# Side-chain swaps in a minibinder for glycine cleavage system H protein

The target is a bacterial glycine cleavage system H protein.

Target sequence: MMRIKGRRSPVYPDDLKYTREHEWIRLTGSTARVGITAYAQEALGDIVFVQLPEVGTTAAAGEPFGEVESTKSVSEIYAPAGGEITACNEALVNAPELINSDPYGDGWLVEFTFTDTGALEGLLDAGEYTEHVKEH

Starting binder: HRTFAERLEKIKEYYEDLERKLEELAKKTGYKDEEILEALEEVREGFRLIEEAKKYGKTEEEEEEFILALFRLLNRVQMKKIEFEKRLQ

The predicted pose of the binder on its target:
Amino acid sequence: MMRIKGRRSPVYPDDLKYTREHEWIRLTGSTARVGITAYAQEALGDIVFVQLPEVGTTAAAGEPFGEVESTKSVSEIYAPAGGEITACNEALVNAPELINSDPYGDGWLVEFTFTDTGALEGLLDAGEYTEHVKEH
Amino acid sequence: HRTFAERLEKIKEYYEDLERKLEELAKKTGYKDEEILEALEEVREGFRLIEEAKKYGKTEEEEEEFILALFRLLNRVQMKKIEFEKRLQ
């Protein structure tokens, strides 16, 4: 069990949905907060930069909308469903390491309002995501 | 796997995007806002650092130092852009 924020917590919280591309989604109706999982930030290492689009940008399901950079590698971030980005986490400009220290909280990336919710039915729960990670 | 040269090309794309956005702000202010012009000069410093980083003979540690320096500068100038956007609303 990986530790986050110095307390034992589920590596993959049960109240979230997940993509196979290592994004987590906290859904409230058709609105969601999105970030990358503890697995993804661990694989990347120390994060030094995040490229996020402008608020108001639209993306189709599965479309890349941003990047997360470490000194060693980069990962694209994919839209879990079609929609509009309604907020970006400005704290990541000065403190991208929040993704490492608090991936499910202060390390969030964007908020979406989804207009095409069909792709949301394909999201993984925590158990399914755990099995996905084990296969790799 | 991405090579150091491929990483630098991606970083250059981030700097080019920032340059375009700052140029739009400079144009909006008639090229008279000294803080915006200074930020554009910092982007030019980023491009110079990218060219320096491309030179041969670097260790892995030196490559990482260049990547970190480039992202620190990029983050600092991105924060300035956000501040300019807020005051120019």

All structures here were computed, and each outcome reflects a model's assessment of the predicted interface rather than a measurement.

1. The first round applied I67M+F71L+M79Q+I82L to the starting binder, the initial template (the best design so far). These positions lay in helix 3: F71 rested against target V48, F49 and E69, M79 against target V93 and N94, and I67 and I82 only grazed the surface. Predicted binding was far weaker. L71 kept the same partners, Q79 hydrogen-bonded to target N94 but left V93, and L82 settled against V93. In helix 1, binder K10 lost its salt bridge to target E67, and binder Y14 let go of target E69. The smaller leucine at 71 may have supported this neighborhood less well.

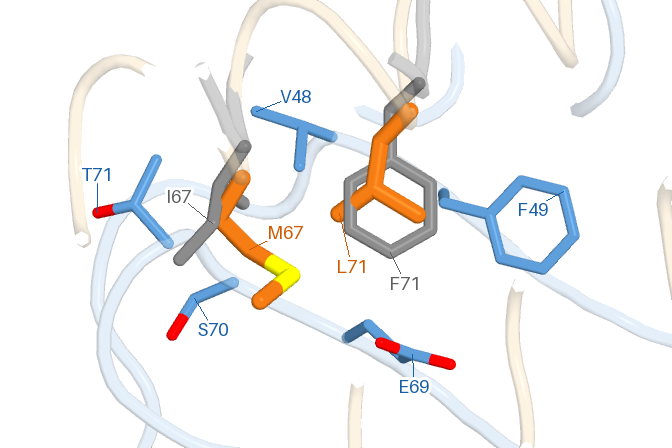
F71L and I67M near target V48, F49, E69, S70 and T71, with old side chains in gray, new ones in orange and target residues in blue. Each close-up shows one of several predicted models, with close polar atoms joined by dashes; some don't hold up in repeat predictions, and the text doesn't count them.

2. F71Y+K86E added a hydroxyl to the ring lying on target V48, F49 and E69, and reversed the charge of a lysine paired with target E90. The variant came out far behind in the prediction. Y71 hydrogen-bonded to target E69, but E86 now faced the like charge of E90, and binder K10 and K21 lost their salt bridges. Repulsion was a plausible cause, though the hydroxyl may also have disturbed the packing.

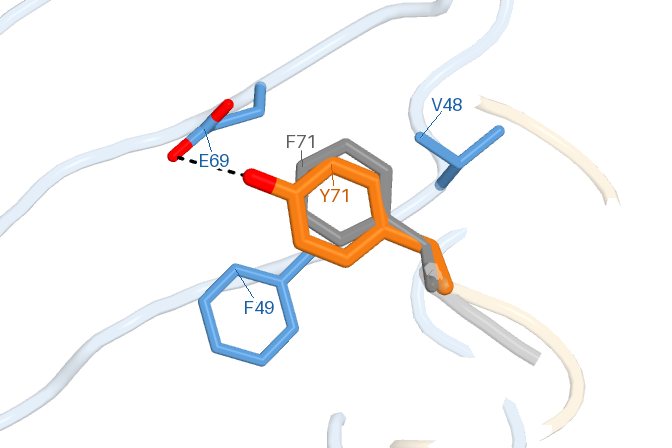
F71Y beside target V48, F49 and E69.

3. Next came K10N+Y14Q+E60P+M79F. Binder K10 had paired with target E67, while Y14 had covered target F49, Q51 and E69 and hydrogen-bonded to E69. M79 had lain on target V93 and N94, and E60 had no lasting partner. The result was a large predicted loss. N10 hydrogen-bonded to target E69, Q14 retained only F49, and F79 only N94. Giving up a charge and a broad ring probably hurt, and proline may have strained helix 3.

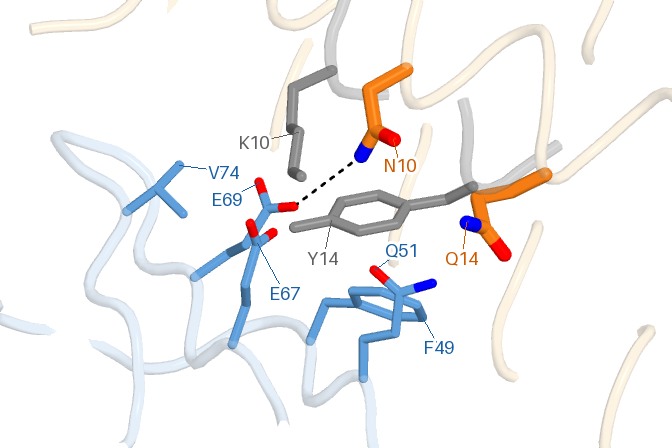
Y14Q and K10N with target F49, Q51, E67, E69 and V74.

4. In R7K+E64R+L68E+F71L, the helix 1 residue R7 had formed a salt bridge with target E69, hydrogen-bonded to the backbone of S70 and T71, and touched S73. Binder E64 had paired with target K72, and L68 and F71 had both covered target V48. This design was expected to be a much weaker binder, and the model could not place it reliably. Lysine offers fewer hydrogen-bond donors than arginine, R64 would face a positive charge, and E68 would bring charge to a hydrophobic patch, so several causes were possible.

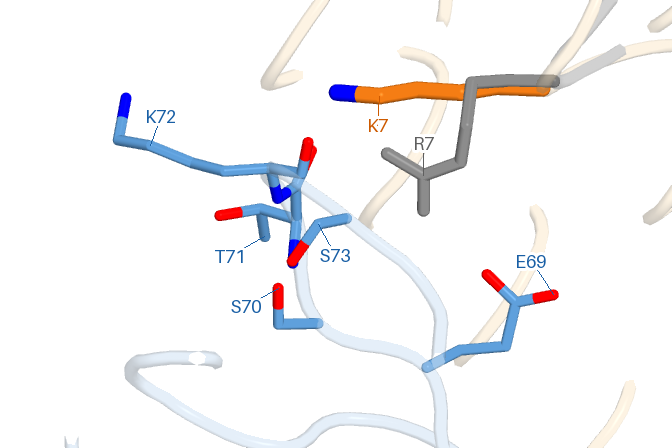
R7K overlaid on the template's pose, near target E69, S70, T71, K72 and S73.

5. The swaps E41A+I82L+K86R+R87Y involved two residues without regular target contact, E41 and R87. Of the others, I82 had brushed target E90 and V93, and K86 had paired with E90. Predicted binding was stronger, and this variant became the template. L82 sat more fully against target E90 and V93, and R86 kept the salt bridge. Binder R2 also paired with target E69, and binder D17 hydrogen-bonded to target Q51. A closer fit at the end of helix 3 may have helped, though no single swap could take the credit.

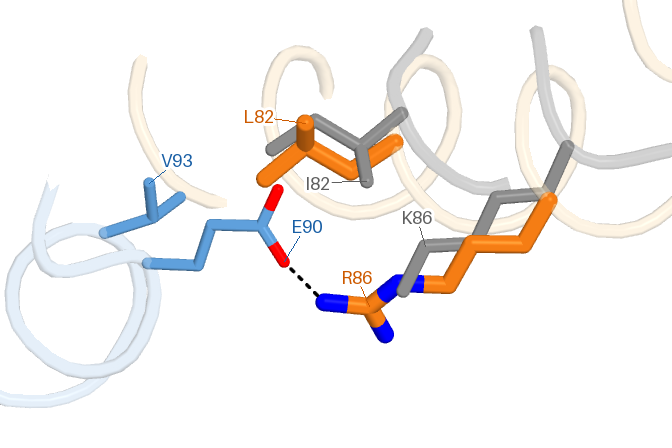
I82L and K86R beside target E90 and V93.

6. R7Q+K10R+Y14L+N75H changed the helix 1 residues that held target E67, E69 and their neighbors, along with N75, which had hydrogen-bonded to the backbone of target V48. The prediction put it far behind the template, with no trustworthy binding position. Glutamine at 7 and leucine at 14 would both weaken the hold on target E69, and histidine might not reproduce asparagine's backbone bond.

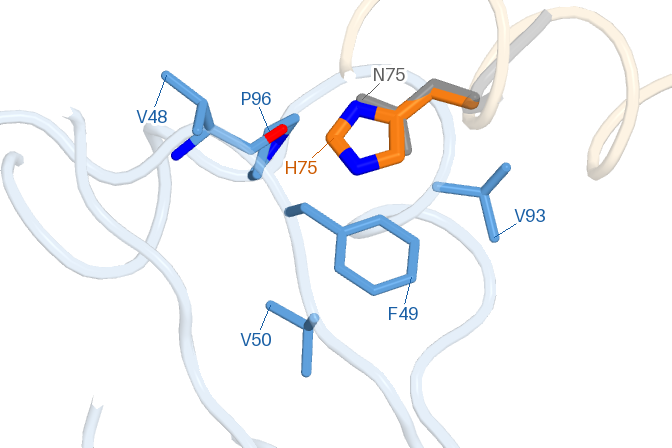
N75H overlaid on the template's pose, among target V48, F49, V50, V93 and P96.

7. A5E+A41E+K80L+L82I restored the starting residues at 41 and 82 and altered two others. Only L82 had consistently touched the target, at E90 and V93. A predicted loss followed. I82 reached the same partners and the other three still had none, so the contacts did not explain it. Effects on the binder's own helices were possible, since alanine and leucine both favor helix formation.

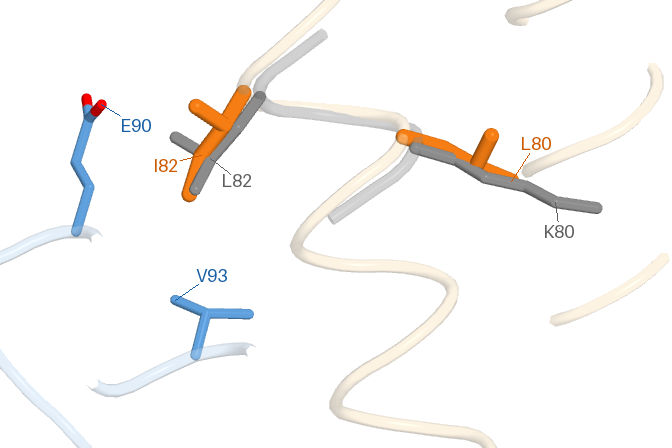
L82I and K80L, shown with target E90 and V93.

8. This round combined R7L+K10E+Y14E+L68F. Binder R7, K10 and Y14 had engaged the acidic target pair E67 and E69, and L68 had leaned on target V48. Predicted binding was much weaker, and the binder's placement became uncertain. Removing two positive side chains and introducing two negative ones probably set helix 1 against the target's glutamates, obscuring any effect of F68.

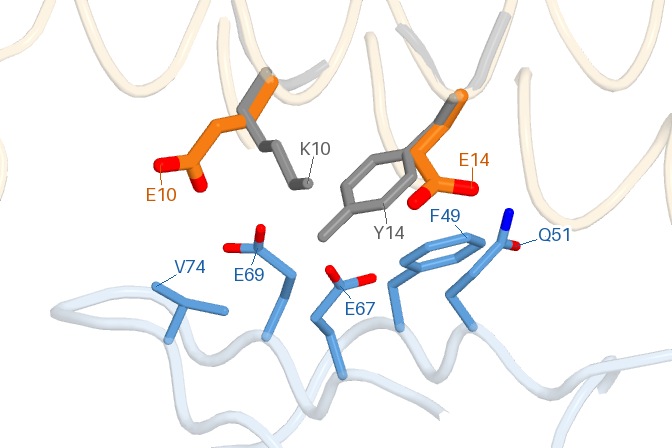
Y14E and K10E overlaid on the template's pose, with target F49, Q51, E67, E69 and V74.

9. Before R2M+R7K+D17Q+N75H, both arginines had paired with target E69, and R2, in the binder's opening loop, had also touched target V74. D17 had bonded to target Q51, and N75 to the backbone of target V48. The variant was expected to bind far more weakly, and no dependable complex emerged. Disturbing the backbone-binding residues at 7 and 75 together may have loosened both contacting helices.

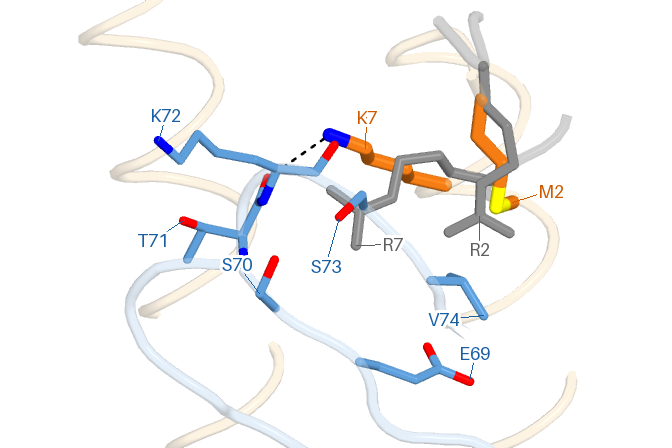
R7K and R2M with the target stretch from E69 to V74.

10. L18A+Q78N shortened two side chains. L18 in helix 1 had made no sustained target contact, and Q78 in helix 3 had skimmed target F49, Q51 and V93. The pair came out ahead in the prediction and was carried into the new template. A18 stayed clear of the target, and N78 skimmed only F49 and V93. Binder R7 now touched target S73 and Y14 lay against target E67, while binder R2 lost its salt bridge. Less bulk may have let the helices seat better, but the swapped residues' own contacts offered little explanation.

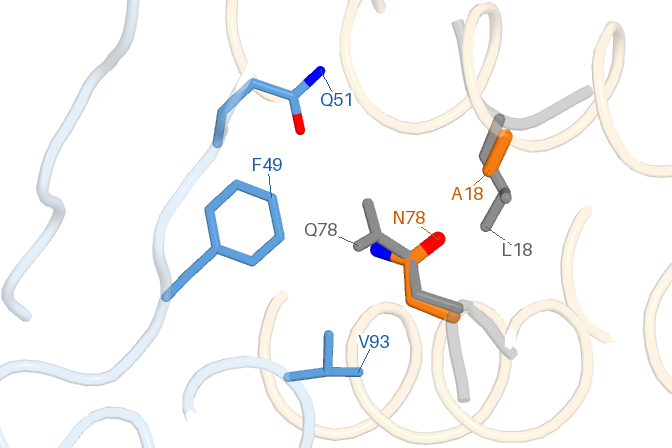
Q78N and L18A, shown with target F49, Q51 and V93.

11. Y14R+F47Y replaced the tyrosine spanning target F49, Q51, E67 and E69, plus a helix 2 residue that had not engaged the target. Predicted binding was weaker. R14 kept contact with target F49, hydrogen-bonded to Q51 and formed salt bridges with E67 and E69. However, binder D17 lost its bond to target Q51, and binder K21 its pairing with target E54. The flat ring perhaps suited this surface better than extra charge, although F47Y could have contributed.

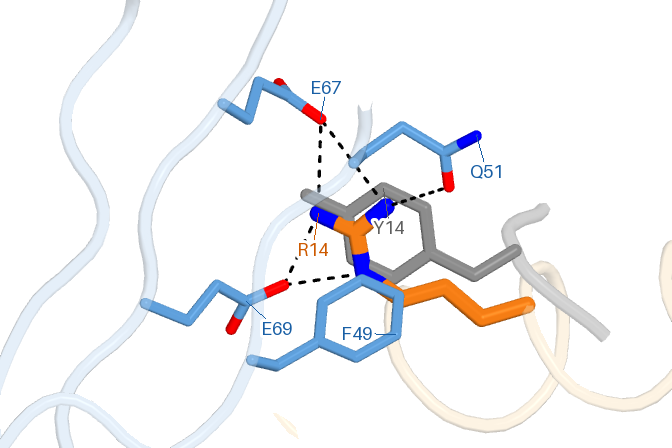
Y14R among target F49, Q51, E67 and E69.

12. R7N+L68H+N75I+M79Y touched both contacting helices. R7 had held target E69 and the adjoining loop, L68 had rested on target V48 and T71, N75 had bonded to the V48 backbone, and M79 had met target V93. The predicted loss was large, and the model settled on no convincing arrangement. Asparagine was probably too short to replace arginine, and isoleucine's side chain could not hydrogen-bond.

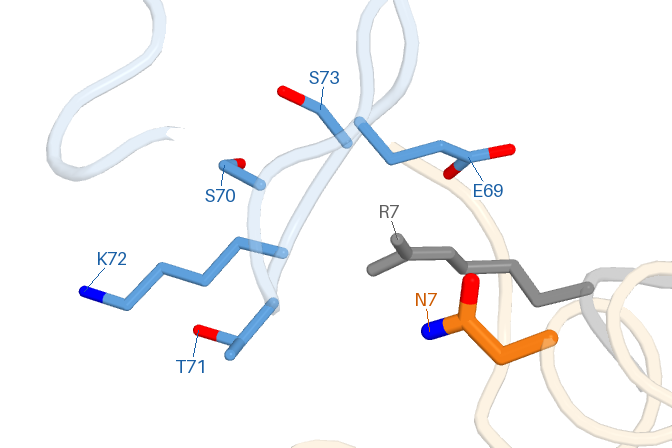
R7N near target E69, S70, T71, K72 and S73.

13. With E64K+N75I, the residues in question were a glutamate touching target T71 and paired with K72, and the asparagine bonded to the backbone of target V48. This was expected to be a weaker binder. K64 drew away from the target, while I75 lay against target F49. The new hydrophobic contact apparently did not make up for the lost salt bridge and hydrogen bond.

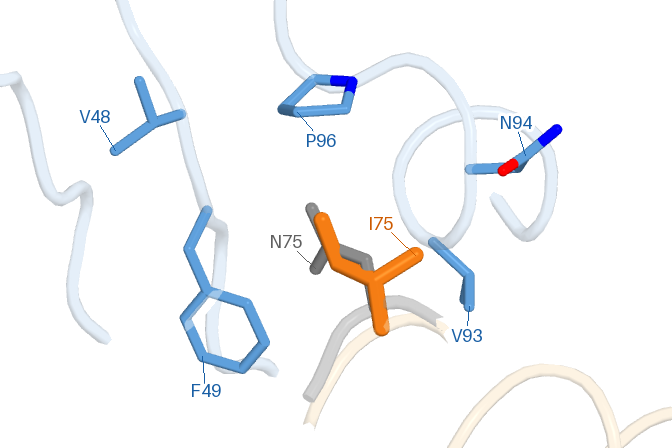
N75I with target V48, F49, V93, N94 and P96.

14. Y14I+D17V+K21G+F71H exchanged the two aromatic residues on target F49 and E69, as well as D17 and K21, the partners of target Q51 and E54. It fell far behind in the prediction, with its position on the target unresolved. Poorer coverage of F49 and the loss of polar partners were likely causes, and glycine and valine may also have destabilized helix 1.

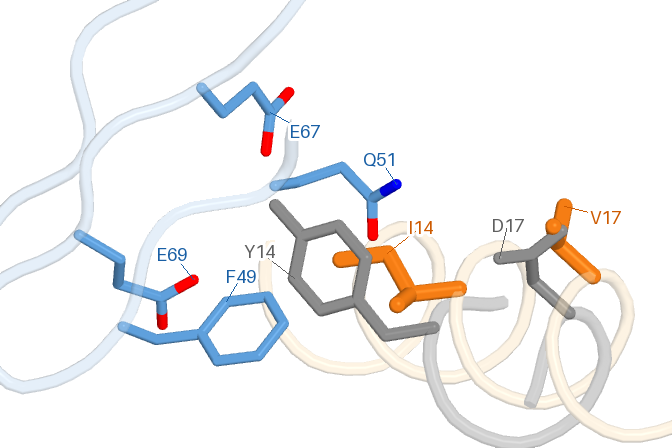
Y14I and D17V near target F49, Q51, E67 and E69.

15. D17E+K32E lengthened the aspartate bonded to target Q51 and reversed a loop charge that had no regular target partner. Predicted binding was essentially unchanged, and the template was kept. E17 only brushed target Q51, and E32 stayed out of the interface, suggesting that the hydrogen bond from position 17 mattered little.

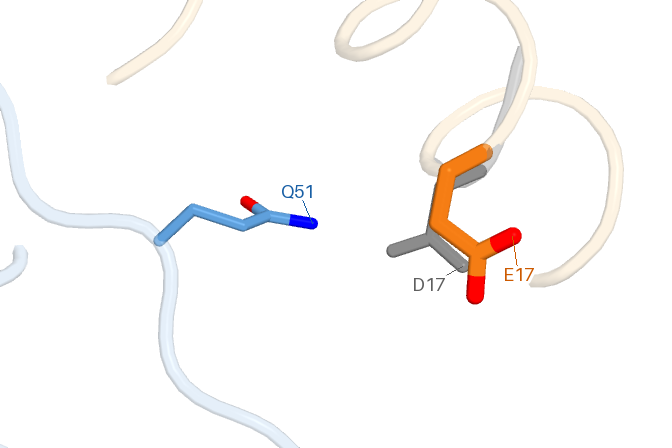
D17E beside target Q51.

16. In R2Q+R7Q+N78S+M79Q, R2 had touched target V74, and R7 had gripped target E69 and the following loop. N78 had lightly met target F49 and V93, and M79 had lain on V93. The outcome was a predicted loss. Q7 kept a backbone bond to target T71 but lost E69, S70 and S73. Q2 and S78 made only glancing contacts, and Q79 shifted to target N94. Glutamine seemed a partial substitute for R7, though the loss could not be assigned to that swap alone.

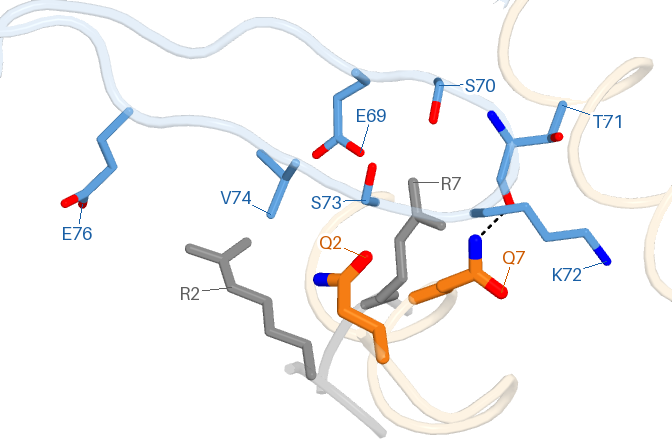
R7Q and R2Q with target E69, S70, T71, K72, S73, V74 and E76.

17. K21L+L68Q+F71A+N75D altered the partner of target E54 and the helix 3 cluster around target V48, in which L68 and F71 had supplied packing and N75 a backbone bond. Predicted binding was far weaker, and the model gave no reliable placement. Glutamine and alanine would remove much of the hydrophobic cover, and a charged aspartate would lack asparagine's side-chain donor, probably undermining the whole patch.

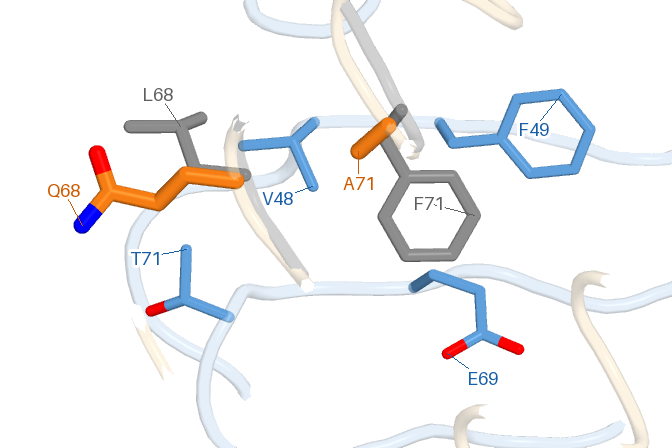
F71A and L68Q overlaid on the template's pose, with target V48, F49, E69 and T71.

The best design overall was the template from round 10, carrying L18A+E41A+Q78N+I82L+K86R+R87Y. Its modelled interface was confident, and it was expected to be a much stronger binder than the starting design.

Final binder: HRTFAERLEKIKEYYEDAERKLEELAKKTGYKDEEILEALAEVREGFRLIEEAKKYGKTEEEEEEFILALFRLLNRVNMKKLEFERYLQ

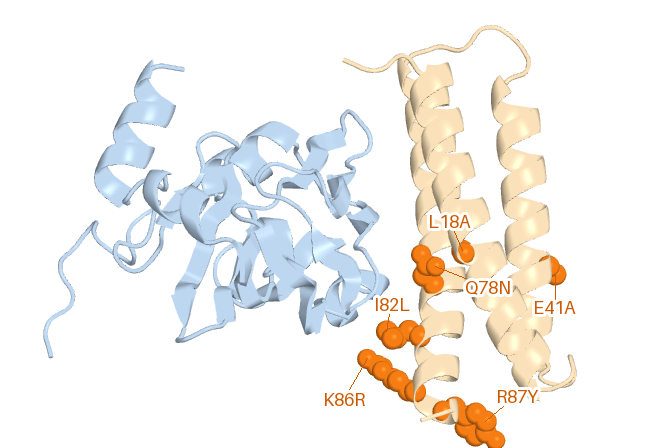
The whole final complex, with the target in pale blue, the binder in pale orange and side chains that differ from the start as orange spheres.

Because swaps always came in groups, preferences at single positions remained inferences. Around target V48 and F49, the predictions favored hydrophobic cover from binder L68, F71 and L74, with asparagine at 75 bonding to the backbone. Along helix 1, they favored arginine at 7 for target E69 and the adjoining loop backbone, tyrosine at 14 across target F49, Q51, E67 and E69, and positive side chains at 10 and 21 for target E67 and E54. Binder position 17 accepted either aspartate or glutamate.

At the edges, the favored design placed an acid at 64 opposite target K72, methionine at 79 and leucine at 82 against target V93, and arginine at 86 opposite target E90, with short side chains at 18 and 78. The predictions argued against facing the target with like charges, replacing the aromatic residues at 14 and 71, or giving up the backbone hydrogen bonds from 7 and 75.